Engineer: What surface does this nanobody cover on its target, a CdiI immunity protein domain-containing protein from Micromonospora?

Target sequence: MPFETLTYLAQWFHQDYDLLAPTPADLVRDFLATEEPQTVEELRRDLDQLAATDPTEEEVRALWLDHARSSYDPVQHGSSYLEWIRQIREIVAAGS

Starting binder: EVQLVESGGGLVQAGGSLRLSCVASGIKHLSPNMAWYRQPPGNERDWVATIYIGVTDYADSVKGRFTVSRDNAKNTLYLQMNSLEPEDTATYYCWDDIREIWGQGTLVTVSS

Folding the sequences together gives this model.
């Protein structure tokens, strides 16, 4: 399955995710701080590969919510699926 | 194909300890949401322990005696069982809560 590590990040967002960190972005930062450098690099590659496909909102929604079964829905918090992926990419890039 | 394979079961005397392993294959990352269940002979499958990111939880009957843990480098979920009692006799199953798949089980028999 392509995007296995992005899927893994999305699965960190279980039903109680909001007790783990103050914001979804902070939970992504905790993932980067906790996981091995190889996993973080795999996440970067997944994000770059996904972006290169020029995905639609629905394709990212399908990956993040339907396939990964994440409990965090960016649209319900005033964002979009594409903006959320862009935000994750910025967070990953900042940690380099 | 994703598979879960349990091991480490066997015959042990009351008061003893065992460590069960559940190895996941066909995946890059062990699911963040995993659990252990057990099925005593002639009975239904009962929840034993759950592990999520930042969370572990246990059935009252095993609290303080059993510990769930994971080793992501080995794609392995563990159940450390201490102070075993005859009532712990069961087939123990690994459960992937995200993929909704079971392992095949490993038998634990605790003798008096």
């Amino acid at each position: 399955m392509p995007f296995e590590t992005l899927t893994y990040l999305a699965q960190w967002f279980h039903q109680d995710y909001d007790l783990l960190a103050p914001t979804p972005a902070d939970l992504v930062r905790d993932f980067l701080a906790t996981e091995e450098p190889q996993t973080v690099e795999e996440l970067r590659r997944d994000l770059d590969q996904l972006a290169a496909t020029d995905p639609t909102e629905e394709e990212v929604r399908a990956l993040w919510l339907d396939h990964a079964r994440s409990s965090y829905d960016p649209v319900q918090h005033g964002s979009s699926y594409l903006e959320w992926i862009r935000q994750i990419r910025e967070i990953v890039a900042a940690g380099s | 194909e994703v598979q879960l394979v349990e091991s480490g079961g066997g015959l042990v005397q009351a008061g003893g300890s065992l460590r069960l392993s559940c190895v996941a294959s066909g995946i890059k990352h062990l699911s963040p949401n995993m659990a252990w269940y057990r099925q005593p002979p002639g009975n239904e499958r009962d929840w034993v322990a759950t592990i999520y990111i930042g969370v572990t939880d246990y059935a009252d009957s095993v609290k303080g005696r059993f510990t769930v843990s994971r080793d992501n480098a080995k794609n392995t979920l563990y159940l450390q069982m201490n102070s075993l009692e005859p009532e712990d006799t069961a087939t123990y199953y690994c459960w992937d809560d995200i993929r909704e798949i079971w392992g095949q089980g490993t038998l634990v028999t605790v003798s008096s």

Analyst: It covers helices and loops that mix aromatic and leucine side chains with polar and acidic ones. All structures and binding effects here are computational predictions, with no experimental measurements behind them. Numbering is sequential along each chain, not an antibody scheme. Each trial mutates the best binder so far, the parent sequence, and is compared with it.

Engineer: Should Gly54→Arg, in CDR2, bind worse than the parent sequence?

Analyst: No, it is predicted to bind far better, and it is carried forward. Glycine only grazes target Leu20, whereas arginine reaches target Asp30 for a salt bridge, a likely source of the gain. Binder Asn33 also gains a hydrogen bond to target His14, and binder Tyr52 one to the target's Trp12 backbone, while binder Ile53 loses its bond to His14.

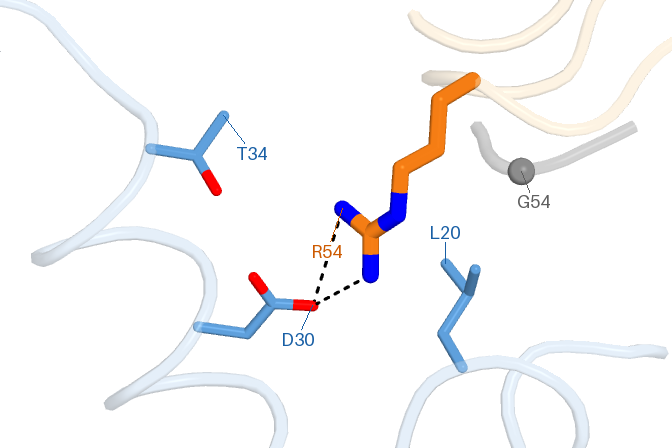
Gly54→Arg, with the old residue gray, the new one orange, and target Leu20, Asp30 and Thr34 blue. Each close-up shows one of several predicted models, with close polar atoms joined by dashes; the discussion ignores those that don't recur across predictions.

Engineer: My colleague thinks Ile27→Ser, Lys28→Arg and Tyr52→Arg together weaken binding. Is that so?

Analyst: Yes, predicted binding is far weaker. Ser27 hydrogen-bonds to target Glu4, and the arginines form salt bridges with target Glu4, Glu42 and Asp16. But position 52 loses its bond to target Trp12 and its packing against Trp12, Tyr17 and Leu20. That may outweigh the new charge pairs, though no mutation is isolated.

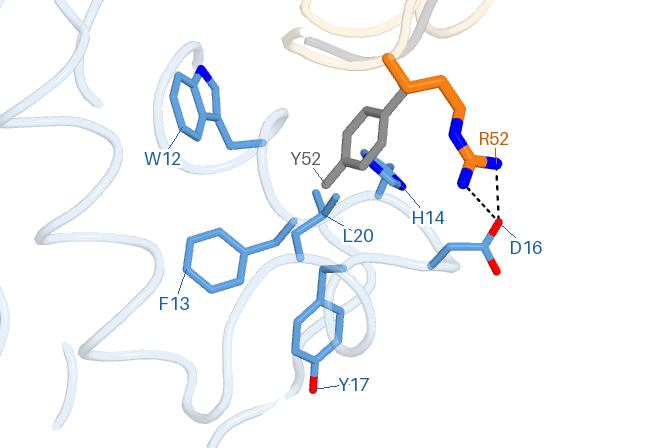
Tyr52→Arg amid target Trp12, His14, Asp16 and Tyr17.

Engineer: Identify the impact of His29→Tyr with Asp97→Gln.

Analyst: Computed binding strength increases, and both join the parent sequence. In CDR1, Tyr29 keeps histidine's contacts with target Thr5, Tyr8 and Thr39, and the longer side chain adds a hydrogen bond to target Glu42, which also pairs with binder Lys28. In CDR3, position 97 still only brushes target His14. The contacts suggest the tyrosine helps, but the mutations come together, and a few hydrogen bonds disappear elsewhere.

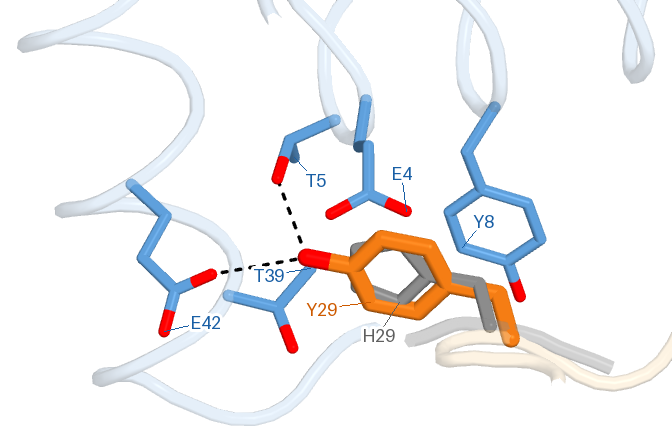
His29→Tyr beside target Thr5, Tyr8, Thr39 and Glu42.

Engineer: Does Tyr52→Leu reduce affinity?

Analyst: Yes, it greatly reduces predicted affinity. Leucine still meets target His14 and Leu20, but gives up Trp12 and Tyr17 and has no hydroxyl for the backbone hydrogen bond. It seems to fill this site only partly.

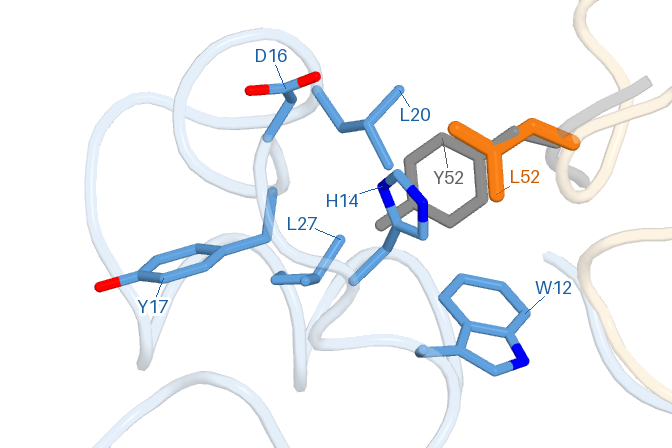
Tyr52→Leu among target Trp12, His14, Tyr17 and Leu20.

Engineer: If Asn33→Pro and Val55→Phe are made, does binding suffer?

Analyst: Yes, it is expected to suffer. Position 33 rests against target His14 and position 55 against target Leu19 both before and after, so the contacts don't explain the decline.

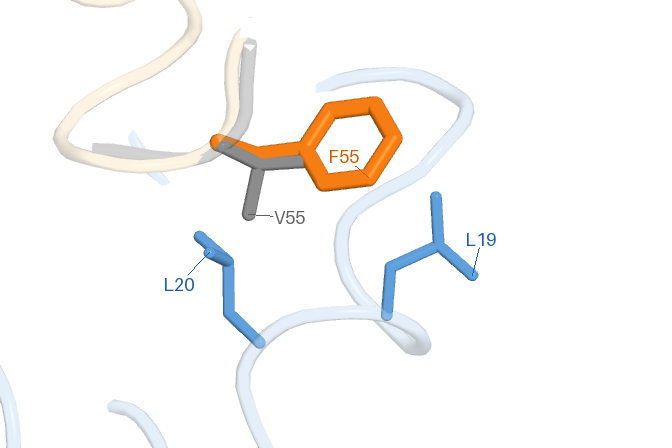
Val55→Phe next to target Leu19 and Leu20.

Engineer: Should a variant combining Tyr52→Leu, Gln97→Asp and Glu100→Gln bind worse?

Analyst: No, it is predicted to bind about the same, and the parent sequence stays. Leu52 again loses target Trp12 and Tyr17, though it now touches Asp16, and Gln100 gives up a salt bridge to target Arg69. Asp97 hardly meets target His14, but binder Asn33 regains its hydrogen bond there. The two CDR3 mutations apparently offset the leucine, in a way the contacts leave unclear.

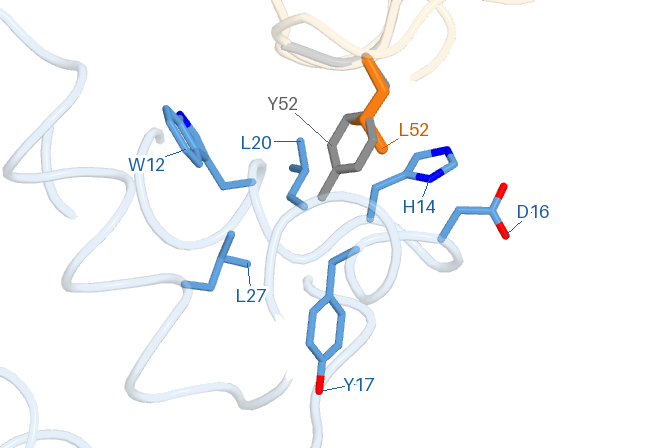
Tyr52→Leu with target Trp12, His14, Asp16 and Leu20.

Engineer: Is my colleague correct that Arg54→Trp binds more poorly?

Analyst: Yes, according to the prediction. Tryptophan leans against target Trp12, but abandons Leu20 and the salt bridge with target Asp30. Aromatic bulk seems a poor exchange for a positive charge that reaches the carboxylate.

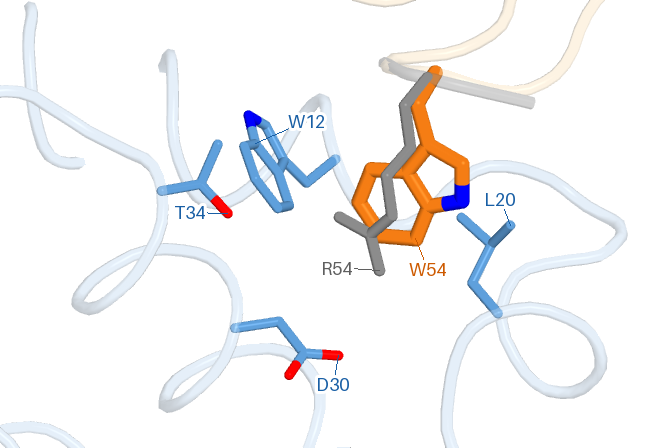
Arg54→Trp near target Trp12, Leu20 and Asp30.

Engineer: What is the impact of Tyr52→Phe plus Arg54→His?

Analyst: Modelled binding strength decreases sharply. Phe52 retains only target His14 and Leu20, while the shorter, mostly neutral His54 makes no lasting contact. The hydrogen bond to target Trp12 and the salt bridge to Asp30 vanish together, so either loss could contribute.

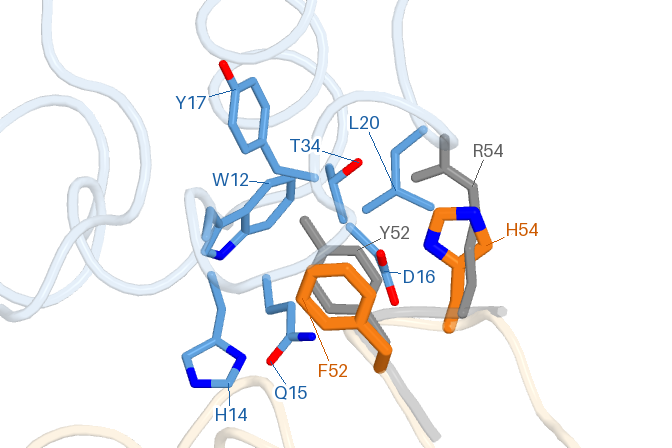
Tyr52→Phe and Arg54→His with target Trp12, His14, Tyr17 and Leu20.

Engineer: Does Val55→Leu lower affinity?

Analyst: No, it leaves predicted affinity about as it is, and valine stays. Leucine keeps target Leu19 and also reaches Leu20, but extra nonpolar contact here appears to add little.

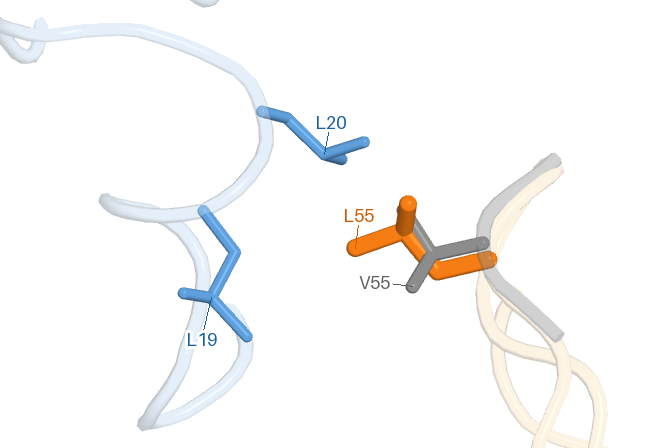
Val55→Leu beside target Leu19 and Leu20.

Engineer: Would binding suffer with Tyr52→Phe alone?

Analyst: Yes, predicted binding suffers badly. The ring still lies against target His14, Tyr17 and Leu20, but both the packing and the hydrogen bond with Trp12 are gone. Since only a hydroxyl is removed, this trial suggests that it helps seat the ring by anchoring it to the target backbone.

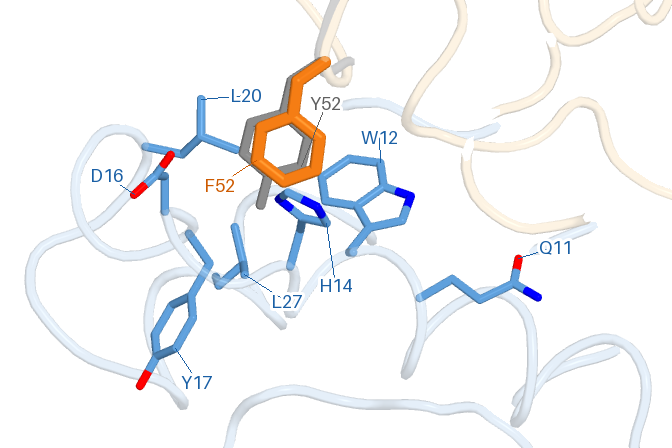
Tyr52→Phe amid target Trp12, His14, Tyr17 and Leu20.

Engineer: Should Lys28→His with Pro32→Val bind worse than the parent sequence?

Analyst: Yes, far worse in the prediction. His28 trades the salt bridge with target Glu42 for a hydrogen bond and leaves target Glu4. Val32 preserves proline's packing against target Tyr8, Gln11 and Trp12, and its backbone bonds to Gln11. CDR2 also loses some packing. The missing charge may matter, but neither mutation is tested alone.

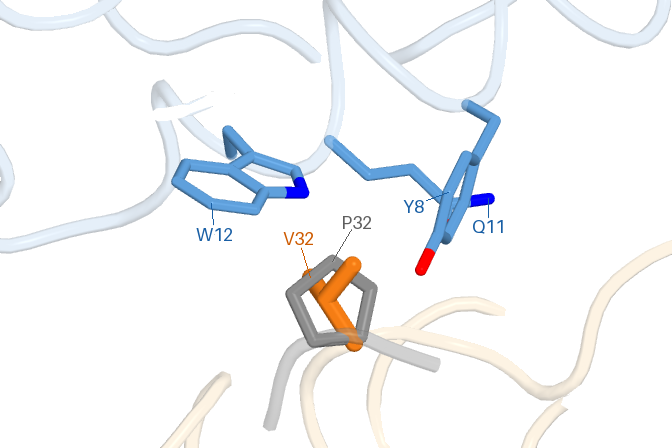
Pro32→Val against target Tyr8, Gln11 and Trp12.

Engineer: My colleague expects poorer binding from Tyr52→Ser. Do you agree?

Analyst: Yes, computed binding is much poorer. Serine holds no stable contact with the target. It has a hydroxyl, but is presumably too short to deliver it to the target's Trp12 backbone or to fill the space the ring leaves.

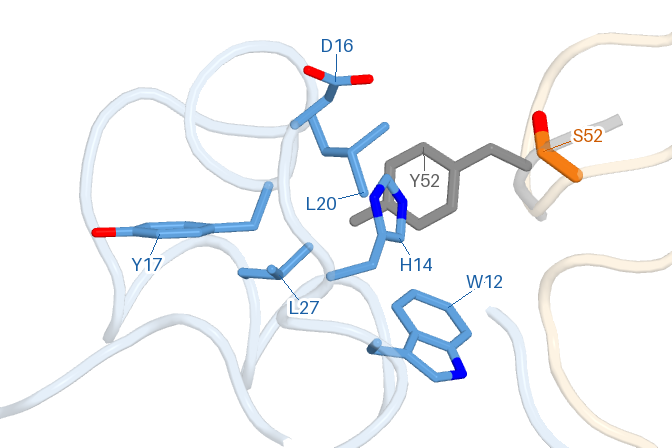
Tyr52→Ser with target Trp12, His14, Tyr17 and Leu20.

Engineer: Identify the effect of Tyr52→Glu together with Ile98→Leu.

Analyst: Predicted binding strength falls steeply. Glu52 loses the tyrosine's contacts and puts a negative charge near target Asp16, where repulsion is likely. Leu98 keeps isoleucine's contacts with target Gln11 and Arg69 and adds packing against the latter, so glutamate is the likelier cause.

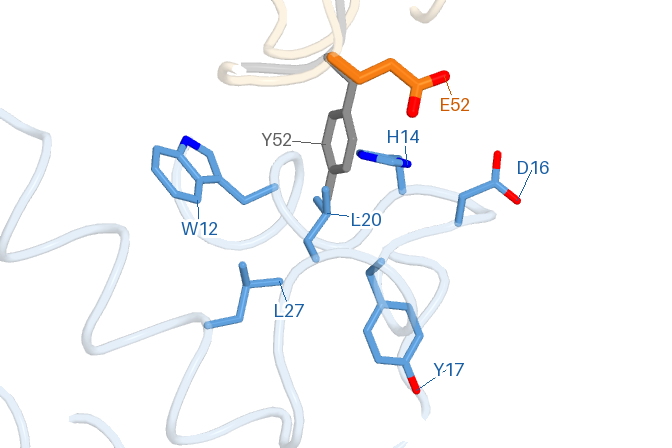
Tyr52→Glu near target Trp12, His14 and Asp16.

Engineer: Do Lys28→His and Arg54→Asp reduce affinity?

Analyst: Yes, modelled affinity drops greatly. The salt bridges to target Glu42 and Asp30 both go: His28 merely skims target Glu4, and Asp54 finds no steady partner. The binder also shifts, and its Tyr29 loses the bond to Glu42. Removing two positive charges and adding a negative one probably suits this acidic surface poorly.

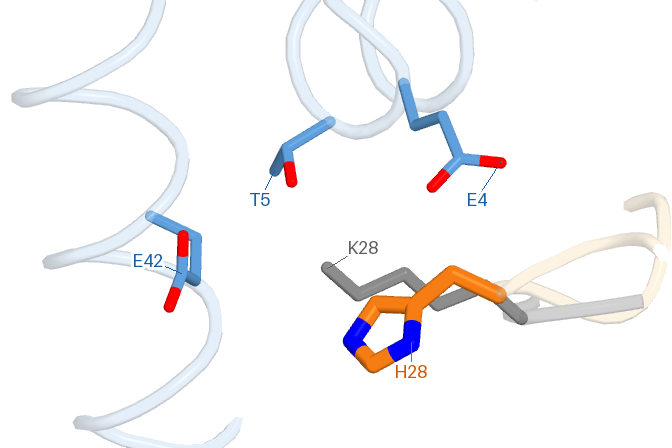
Lys28→His beside target Glu4, Thr5 and Glu42.

Engineer: If Leu30→Phe, Asn33→Ser and Gln97→Asp are made, does binding suffer?

Analyst: No, it is predicted to improve, and all three enter the parent sequence. Asp97 hydrogen-bonds to target His14, which glutamine scarcely reaches. Ser33 stays against His14, and Phe30, like leucine, only grazes target Tyr8. Binder Tyr52 and Arg54 gain bonds to the target backbone at His14 and Leu20 respectively, and binder Ile98 now meets His14. A better fit around that histidine may explain the gain, with no single mutation earning the credit.

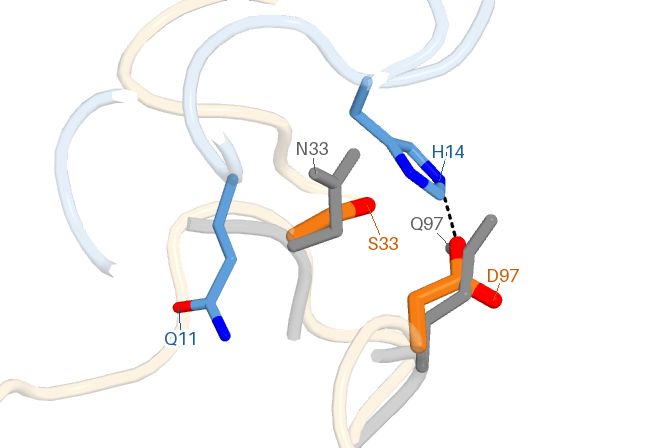
Asn33→Ser and Gln97→Asp with target Gln11 and His14.

Engineer: Should the combination of Lys28→Ala, Tyr29→Asn and Val55→Ile bind worse?

Analyst: Yes, it is predicted to be far worse. The variant cannot be placed reliably on the target, so its contacts are unknown. In the parent sequence, Lys28 and Tyr29 engage target Glu4, Thr5, Tyr8, Thr39 and Glu42, while Val55 is peripheral. Shortening the CDR1 pair plausibly removes an anchor.

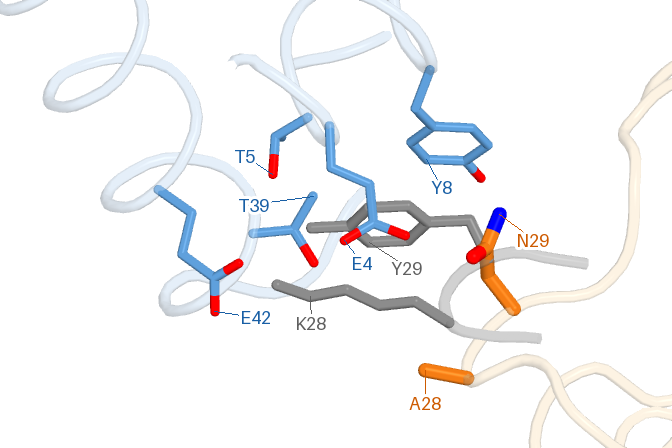
Tyr29→Asn and Lys28→Ala laid onto the parent sequence's pose, near target Glu4, Thr5, Tyr8 and Glu42.

Engineer: Is it true, as my colleague thinks, that Tyr52→His with Ile98→Asp binds more poorly?

Analyst: Yes, expected binding is much poorer. His52 keeps the bond to the target's Trp12 backbone, but loses the one to His14 and the packing against Tyr17 and Leu20. Asp98 retains target Gln11 but leaves His14. Reduced nonpolar packing may be responsible, though the two mutations cannot be separated.

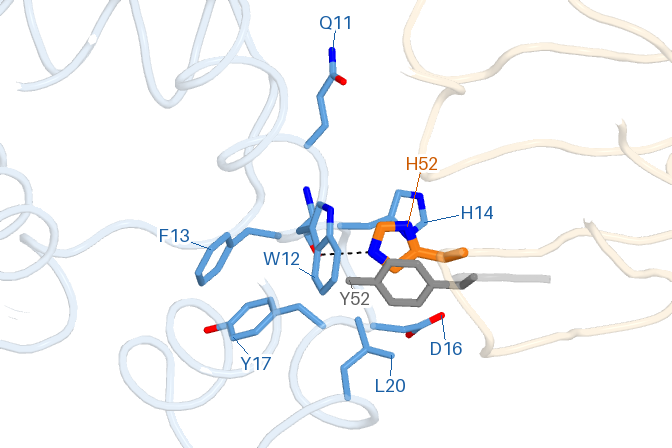
Tyr52→His among target Trp12, His14, Tyr17 and Leu20.

Engineer: Which design comes out best overall?

Analyst: The one carrying His29→Tyr, Leu30→Phe, Asn33→Ser and Gly54→Arg, with position 97 back at its original aspartate. It is predicted to bind far better than the start, with a confidently modelled interface.

Final binder: EVQLVESGGGLVQAGGSLRLSCVASGIKYFSPSMAWYRQPPGNERDWVATIYIRVTDYADSVKGRFTVSRDNAKNTLYLQMNSLEPEDTATYYCWDDIREIWGQGTLVTVSS

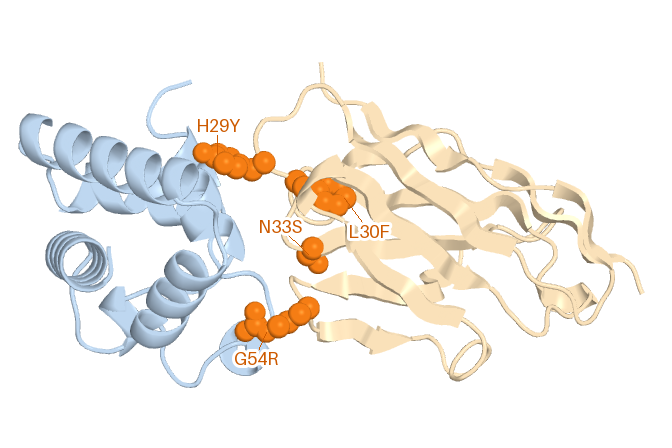
The whole final complex, with the target pale blue, the binder pale orange and side chains that differ from the start as orange spheres.

Engineer: What does this target want from a binder?

Analyst: In CDR2, the predictions favor tyrosine at 52, its ring among target Trp12, His14, Tyr17 and Leu20 and its hydroxyl available to the backbone. Beside it, binder Ile53 covers Trp12 and Leu20, and position 54 does best with a long, positive arginine reaching target Asp30.

In CDR1, they favor designs with Lys28 and Tyr29 engaging target Glu42, while binder Pro32 lies against target Tyr8, Gln11 and Trp12. Around target His14, the favored binder has a small polar Ser33, a hydrogen-bonding Asp97 and a nonpolar Ile98, and its Glu100 pairs with target Arg69. These CDR1 and CDR3 preferences are less certain because they rest on combined mutations.

The predictions argue against removing the positive charges that face target acids, or placing a carboxylate near target Asp16, and they show no benefit from extra bulk at binder position 55. Above all, they favor keeping binder Tyr52: every variant replacing it fares far worse, except one in which leucine comes with two CDR3 mutations, and that one only breaks even.